The target was cgi121, a subunit of the EKC/KEOPS complex from Schizosaccharomyces pombe: MILPLFPETQVHVFVYENVSNCAAIHEQLISQNPIYDYAFLDAATILYKKQVYSAIIRALEDRRDEQMKTKTIHSEVILSLSPKTEISSAFRQFSMTKKSKNIVVVKIDSKLTEEEEFERLDKLVEGNRVEFSDEELQKLIDFKVLKKNYKLDPSTLENPLASILSSIALRGYS

The starting binder was a 123-residue nanobody (VHH): DVQLVESGGGLVQAGGSLRLSCAASGFTFIAYAMYWGRQAPGKGREWVSGITWRGNTTSYASSVKGRFTISRDNAKNTLYLQMNNLKPEDTALYYCAAGIFAFTTDFSDYDYWGQGTQVTVSS

Folding the sequences together gives this model.
Amino acid sequence: MILPLFPETQVHVFVYENVSNCAAIHEQLISQNPIYDYAFLDAATILYKKQVYSAIIRALEDRRDEQMKTKTIHSEVILSLSPKTEISSAFRQFSMTKKSKNIVVVKIDSKLTEEEEFERLDKLVEGNRVEFSDEELQKLIDFKVLKKNYKLDPSTLENPLASILSSIALRGYS
Amino acid sequence: DVQLVESGGGLVQAGGSLRLSCAASGFTFIAYAMYWGRQAPGKGREWVSGITWRGNTTSYASSVKGRFTISRDNAKNTLYLQMNNLKPEDTALYYCAAGIFAFTTDFSDYDYWGQGTQVTVSS
Repeated sequence: MILPLFPETQVHVFVYENVSNCAAIHEQLISQNPIYDYAFLDAATILYKKQVYSAIIRALEDRRDEQMKTKTIHSEVILSLSPKTEISSAFRQFSMTKKSKNIVVVKIDSKLTEEEEFERLDKLVEGNRVEFSDEELQKLIDFKVLKKNYKLDPSTLENPLASILSSIALRGYS
Repeated sequence: DVQLVESGGGLVQAGGSLRLSCAASGFTFIAYAMYWGRQAPGKGREWVSGITWRGNTTSYASSVKGRFTISRDNAKNTLYLQMNNLKPEDTALYYCAAGIFAFTTDFSDYDYWGQGTQVTVSS
């Protein structure tokens, strides 16, 4: 996918359910293995496609403006999902853990087609690929986690999208 | 109800300038990226320009780059397009559009758009 505001940047997003090897993937991420250069998100924290793409756009803006707080664009996407500026909180709240069961995987600056990137990723992830769609994400979300991460109250829970996206867009500026 | 209302169109001579406005209501303006598109008679819609939530990232079609400037005033919920050095090929109906996700040039991905304002550039 090419974003018009960042026309030189190819992005792919994949969703896996019932992943059996999150602990092994996590070890590879800690080891900084370059084959695992993706953002691995816990799907329990992601309700909308727009949530992920807004975090991607925020991370790309910060990279262009030399305002990144983390060392890689993929770690910056994880930070960008958070309404807060603290890096360790963002990773604790949104990153895949050893105990995660469903994941969202983001590749930024891909040199591959979606099919080629999928074939590479599918060798790393032991799980079932599902469509990156609001319908599939809604099946995987944990609403208690979503509510806690974005401090949603009863008035915002009827339409949480705008509240979530405002948090991503305006982090550090309000 | 969501409304996007364009204004500032009109008849202008080649080489002239116009400033288009788009007044937004009924949604959280600062949560949306904003766009200008245009449609000339007998042609498809053309993506013209886009701007991110805070106004710090802008993009332009090659046909208008250097001549048009997109901006937004989040306090007034208003989007602008400053059009300078206008040419007859700029004659079109100009639309604003809003999209949380719509960082594509495909207008079918946008959440809201206005009715448009006519710009006519005479030679």

Residues are numbered sequentially along each chain, not by an antibody scheme. The site lay mainly on target helices, with loops at its edges. It combined a nonpolar surface (Tyr53, Ile57, Leu165, Ala169, Leu170), a nonpolar rim (Pro4, Leu5) and charged side chains such as Lys50, Glu61 and Arg64. All three of the nanobody's binding loops, CDR1 to CDR3, touched it.

Every structure and outcome here is a prediction, with no experimental measurement behind it. Each variant was made from, and compared with, the best design so far, called the template.

## Variant 1: T57P

T57P moved predicted binding neither up nor down, and the starting design remained the template. In CDR2, Thr57 had hydrogen-bonded to target Glu61 and Arg64. Proline, which has no hydroxyl, lost those bonds but still rested against target Leu5, Phe6 and Arg64. New CDR1 contacts with target Leu170 and Tyr173 may have offset the loss.

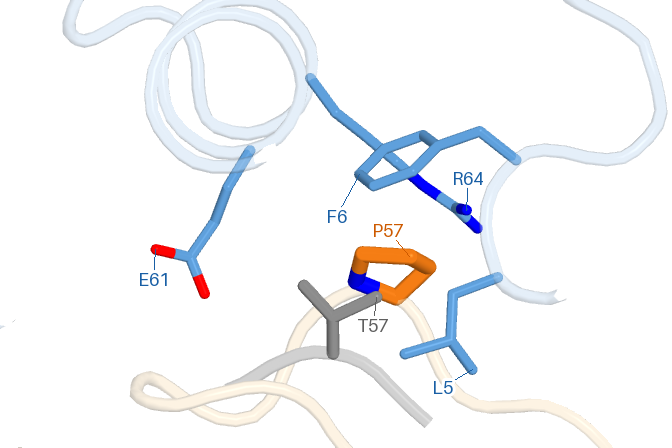
Close-up of T57P, with the old side chain in gray, the new one in orange, and target Leu5, Phe6, Glu61 and Arg64 in blue. In every panel, a dashed line is a polar contact in that particular model; the text follows the consensus of the predictions, so the two can differ.

## Variant 2: T57W+T105Y

In the T57W+T105Y variant, modelled recognition of the target was about the same, and neither substitution was kept. The pose shifted, and the bulky Trp57 lay against target Arg64 and Asp65, hydrogen-bonding to the latter. Binder positions 52 and 57 both lost their bonds to target Glu61. In CDR3, Tyr105 touched target Pro4 as threonine had.

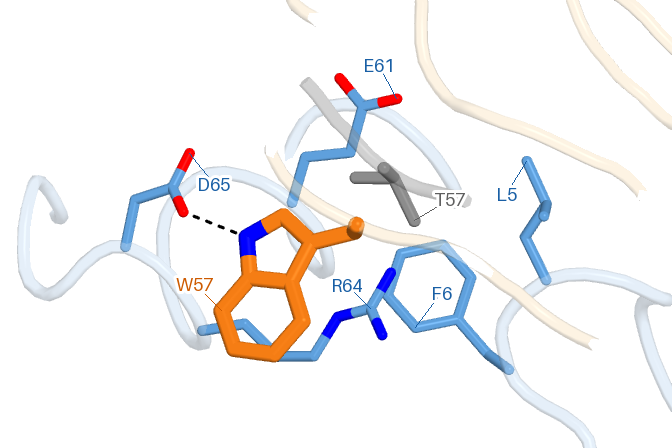
Close-up of T57W with target Leu5, Phe6, Glu61, Arg64 and Asp65.

## Variant 3: N56R+T57S

The N56R+T57S change increased the binder's predicted affinity, and this variant became the template. In CDR2, Asn56 had offered only a backbone hydrogen bond to target Arg64. Arg56 kept it, formed salt bridges with target Asp62 and Asp65, and hydrogen-bonded to Gln67 and the Glu61 backbone. Ser57 preserved threonine's bonds to target Glu61 and Arg64. A long, positive side chain plausibly suited this acidic patch despite the nearby target Arg64, although neither substitution was tested alone.

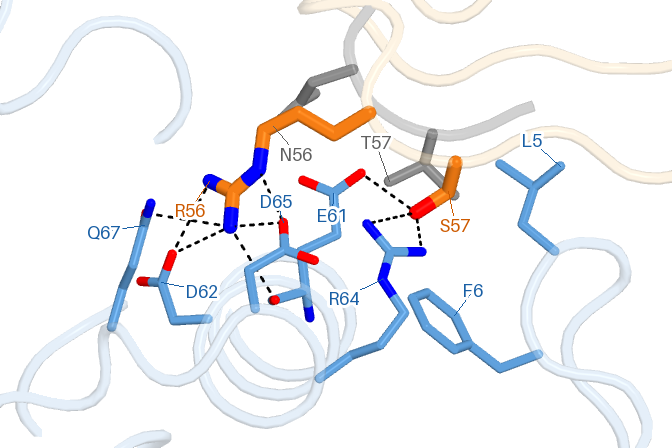
Close-up of N56R+T57S with target Leu5, Glu61, Asp62, Arg64, Asp65 and Gln67.

## Variant 4: A102W

Computed binding after A102W was reduced, so the template stood. Ala102 in CDR3 had made no steady contact, whereas tryptophan reached target Leu3, Lys50, Tyr53 and Ile57. Meanwhile, binder Ile30, Ala31 and Trp53 lost their respective contacts with target Leu170, Ser166 and Ala169. The large ring may have made room for itself at the expense of the other loops.

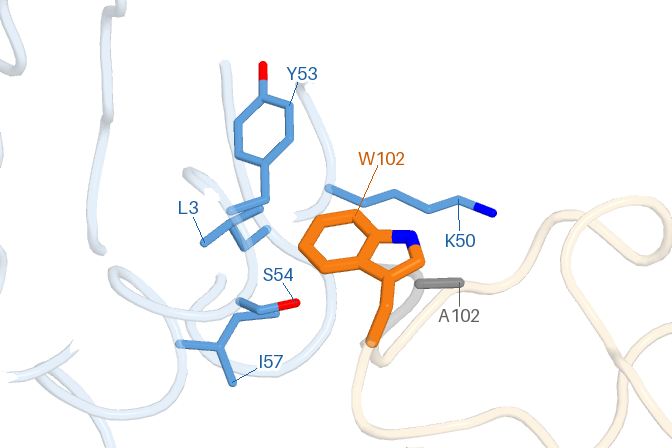
Close-up of A102W with target Leu3, Lys50, Tyr53, Ser54 and Ile57.

## Variant 5: A102P

Once the binder acquired A102P, the complex was expected to be far more stable, and the substitution was carried forward. Unlike alanine, Pro102 settled against target Ser54 and Ile57, and it cost no contacts elsewhere. Its compact ring probably fitted where tryptophan had been too large. Proline also restricts the backbone, which may have held CDR3 in a useful shape.

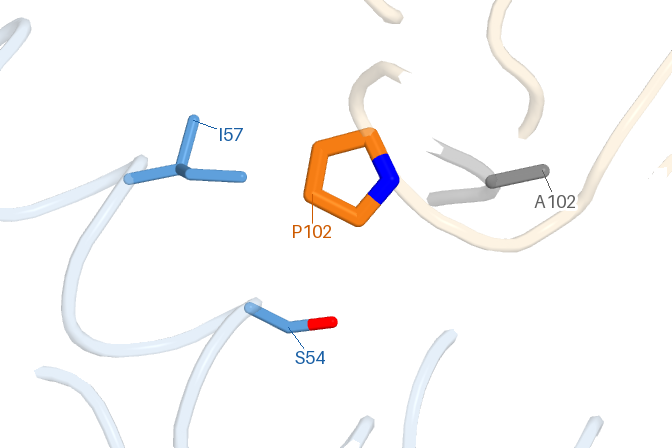
Close-up of A102P with target Ser54 and Ile57, the old binder laid onto the new pose.

## Variant 6: D109L

D109L sent predicted binding sharply downward and was discarded. In the template, Asp109 of CDR3 formed a salt bridge with target Lys50. Leucine is similar in shape but uncharged, so losing that pairing was a likely cause. The variant could not be placed reliably on the target, which left no new contacts to interpret.

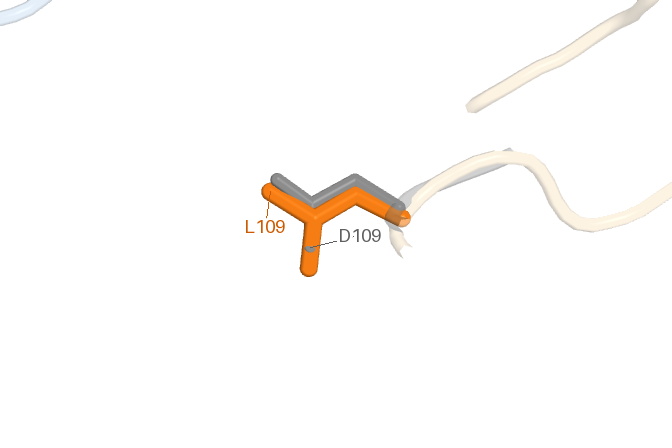
Close-up of D109L, with the old binder laid onto the new pose and no target residues drawn.

## Variant 7: I30H+A31H

In the I30H+A31H variant, predicted recognition was far poorer, and the template was retained. In CDR1, Ile30 had leaned on target Leu170, which His30 only grazed. His31 still met target Ser166 and Leu170, as alanine had, while binder Phe101 lost target Ile57 and gained Leu165. Polar rings may have fitted poorly against this helix, but the pair alone could not show which mattered.

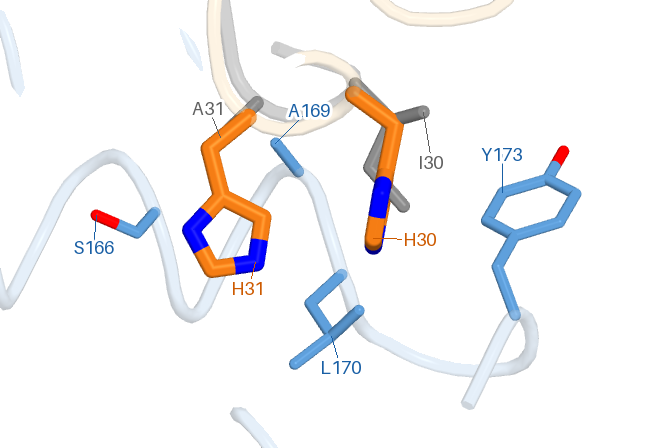
Close-up of I30H+A31H with target Ser166, Ala169, Leu170 and Tyr173.

## Variant 8: P102D

The P102D change greatly decreased the binder's computed affinity, so proline stayed. Pro102 had sat against target Ser54 and Ile57, whereas the aspartate variant gave no trustworthy arrangement of the complex. Putting a charge beside a nonpolar side chain and freeing the loop's backbone could both have contributed.

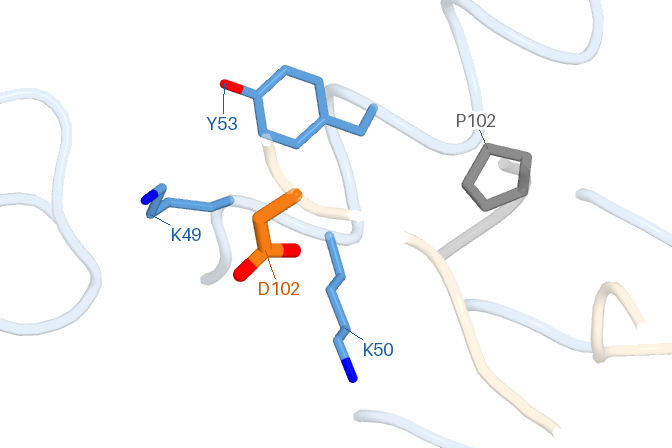
Close-up of P102D with target Lys49, Lys50 and Tyr53, the old binder laid onto the new pose.

## Variant 9: I30H+R56K

Predicted binding after I30H+R56K was essentially unchanged, and the pair was not adopted. Lys56 kept arginine's salt bridges to target Asp62 and Asp65, suggesting that either positive side chain could serve. His30 this time lay against target Leu170, as isoleucine had. Its tolerance here pointed to His31, or to the two histidines together, as the difficulty in variant 7.

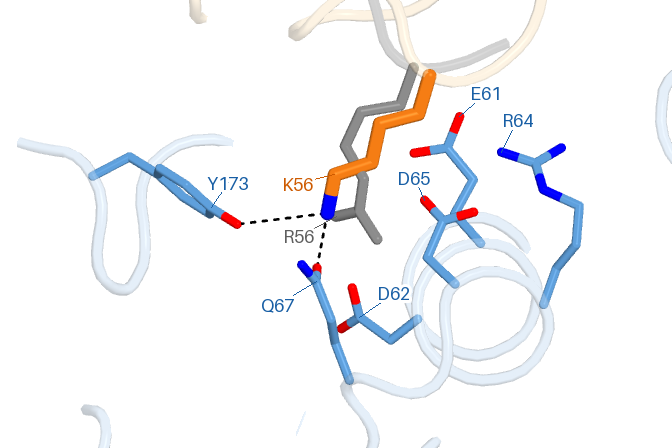
Close-up of R56K with target Glu61, Asp62, Arg64, Asp65, Gln67 and Tyr173.

## Variant 10: A31M+S59W

With A31M+S59W, the complex was expected to be far less stable, and both substitutions were dropped. Met31 retained alanine's contacts with target Ser166 and Leu170. In CDR2, Trp59 pressed on target Leu5, which serine had scarcely reached. As in variant 7, binder Phe101 lost target Ile57. Both variants enlarged residue 31, so crowding there was a reasonable inference, though Trp59 could not be ruled out.

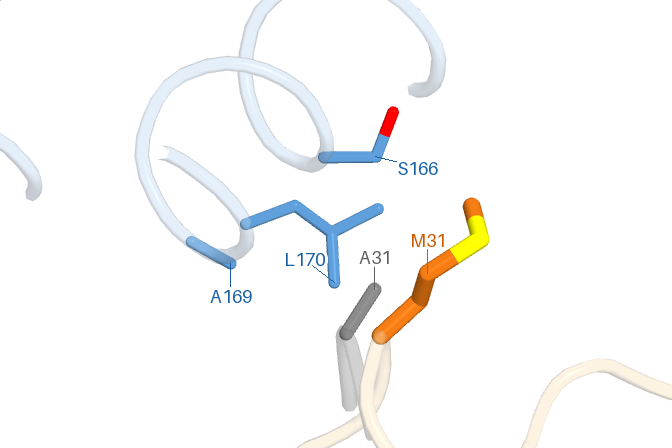
Close-up of A31M with target Ser166, Ala169 and Leu170.

## Variant 11: I30N+S59L

I30N+S59L moved predicted binding sharply upward, making this variant the template. Asn30 touched target Leu170 as isoleucine had. Leu59 only brushed target Pro4 and Leu5, little more than serine had done, and binder Phe103 lost its contact with Pro4. These contacts did not explain the gain, and neither substitution could be credited alone.

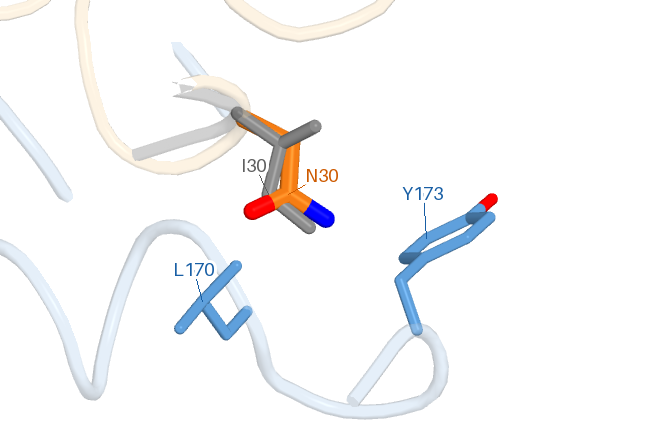
Close-up of I30N with target Leu170 and Tyr173.

## Variant 12: I100L

In the I100L variant, modelled recognition was slightly poorer, so isoleucine stayed. At this CDR3 position, both isomers lay against target Ala162, Leu165 and Ser166. However, binder Asn30 lost target Leu170, and binder Phe101 lost target Ile57. Moving the side chain's branch point may have subtly disturbed the surrounding fit.

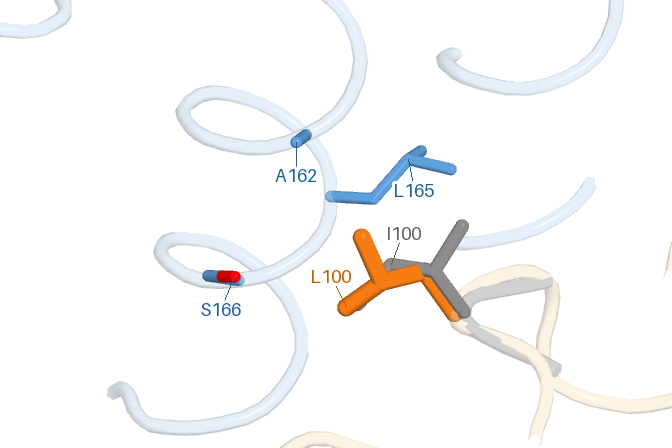
Close-up of I100L with target Ala162, Leu165 and Ser166.

## Variant 13: L59K

The L59K change did not appreciably alter predicted affinity and was not kept. Lys59 made fuller contact with target Leu5 than leucine had, perhaps through the hydrocarbon part of its side chain. Elsewhere, binder Phe103 regained target Pro4 while binder Asn30 lost target Leu170. Position 59 therefore did not seem to require a strictly nonpolar residue.

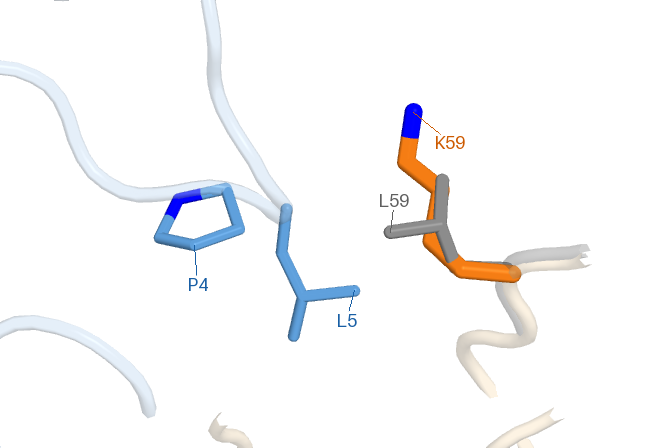
Close-up of L59K with target Pro4 and Leu5.

## Variant 14: R56Q+P102V

Computed binding after R56Q+P102V was greatly reduced, and the template stood. Neutral Gln56 hydrogen-bonded to target Glu61 but lost the salt bridges to Asp62 and Asp65. Val102 touched target Ser54 and Ile57 as proline had, without the ring's backbone restraint. Lost charge, lost rigidity or both could have been responsible.

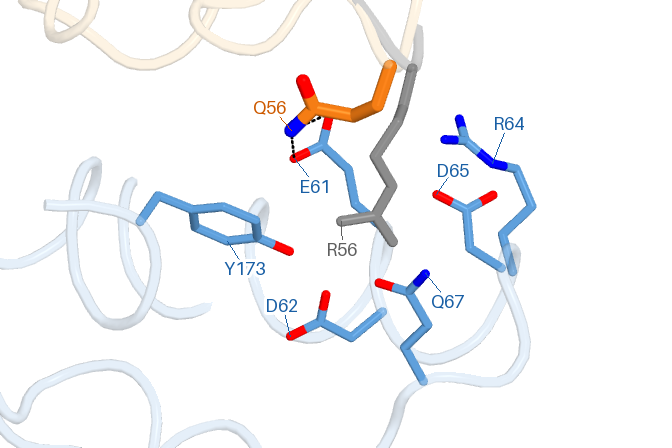
Close-up of R56Q with target Glu61, Asp62, Arg64, Asp65, Gln67 and Tyr173.

## The final design and what the target favored

The best design was variant 11, which carried I30N+N56R+T57S+S59L+A102P and was predicted to bind far better than the start, with a confidently modelled interface: DVQLVESGGGLVQAGGSLRLSCAASGFTFNAYAMYWGRQAPGKGREWVSGITWRGRSTLYASSVKGRFTISRDNAKNTLYLQMNNLKPEDTALYYCAAGIFPFTTDFSDYDYWGQGTQVTVSS

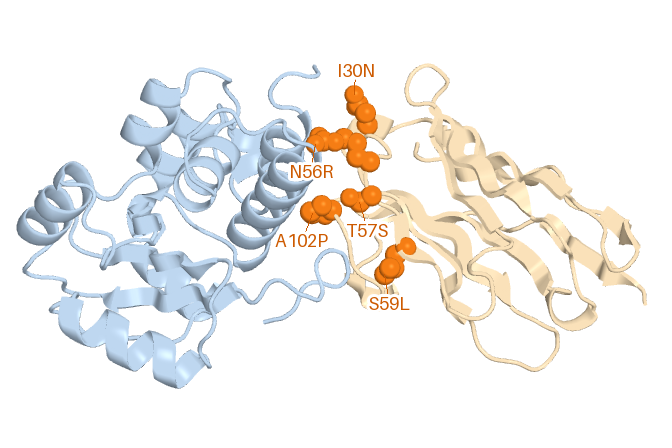
The whole final complex, with the target in pale blue, the binder in pale orange and the side chains that differ from the start as orange spheres.

In the binder's CDR3, the predictions favored a close nonpolar fit. Pro102 against target Ser54 and Ile57 was the clearest single gain. Beside it, Phe101 covered target Tyr53, Ile57 and Leu165, and isoleucine was slightly preferred to leucine at 100. They also favored complementary charges, with binder Asp109 facing target Lys50 and arginine or lysine at binder position 56 facing target Asp62 and Asp65. Binder Thr52 and Ser57 supplied hydrogen bonds to target Glu61, while binder Trp53 and Arg54, never varied, reached target Ala169 and Tyr173 respectively.

Binder positions 30, 57 and 59 accepted several kinds of side chain, although Asn30 and Leu59 together brought a large, unexplained gain. The predictions argued against a bulky or acidic residue at 102, against replacing the acid at 109 with leucine and, less certainly, against enlarging Ala31 or neutralizing position 56.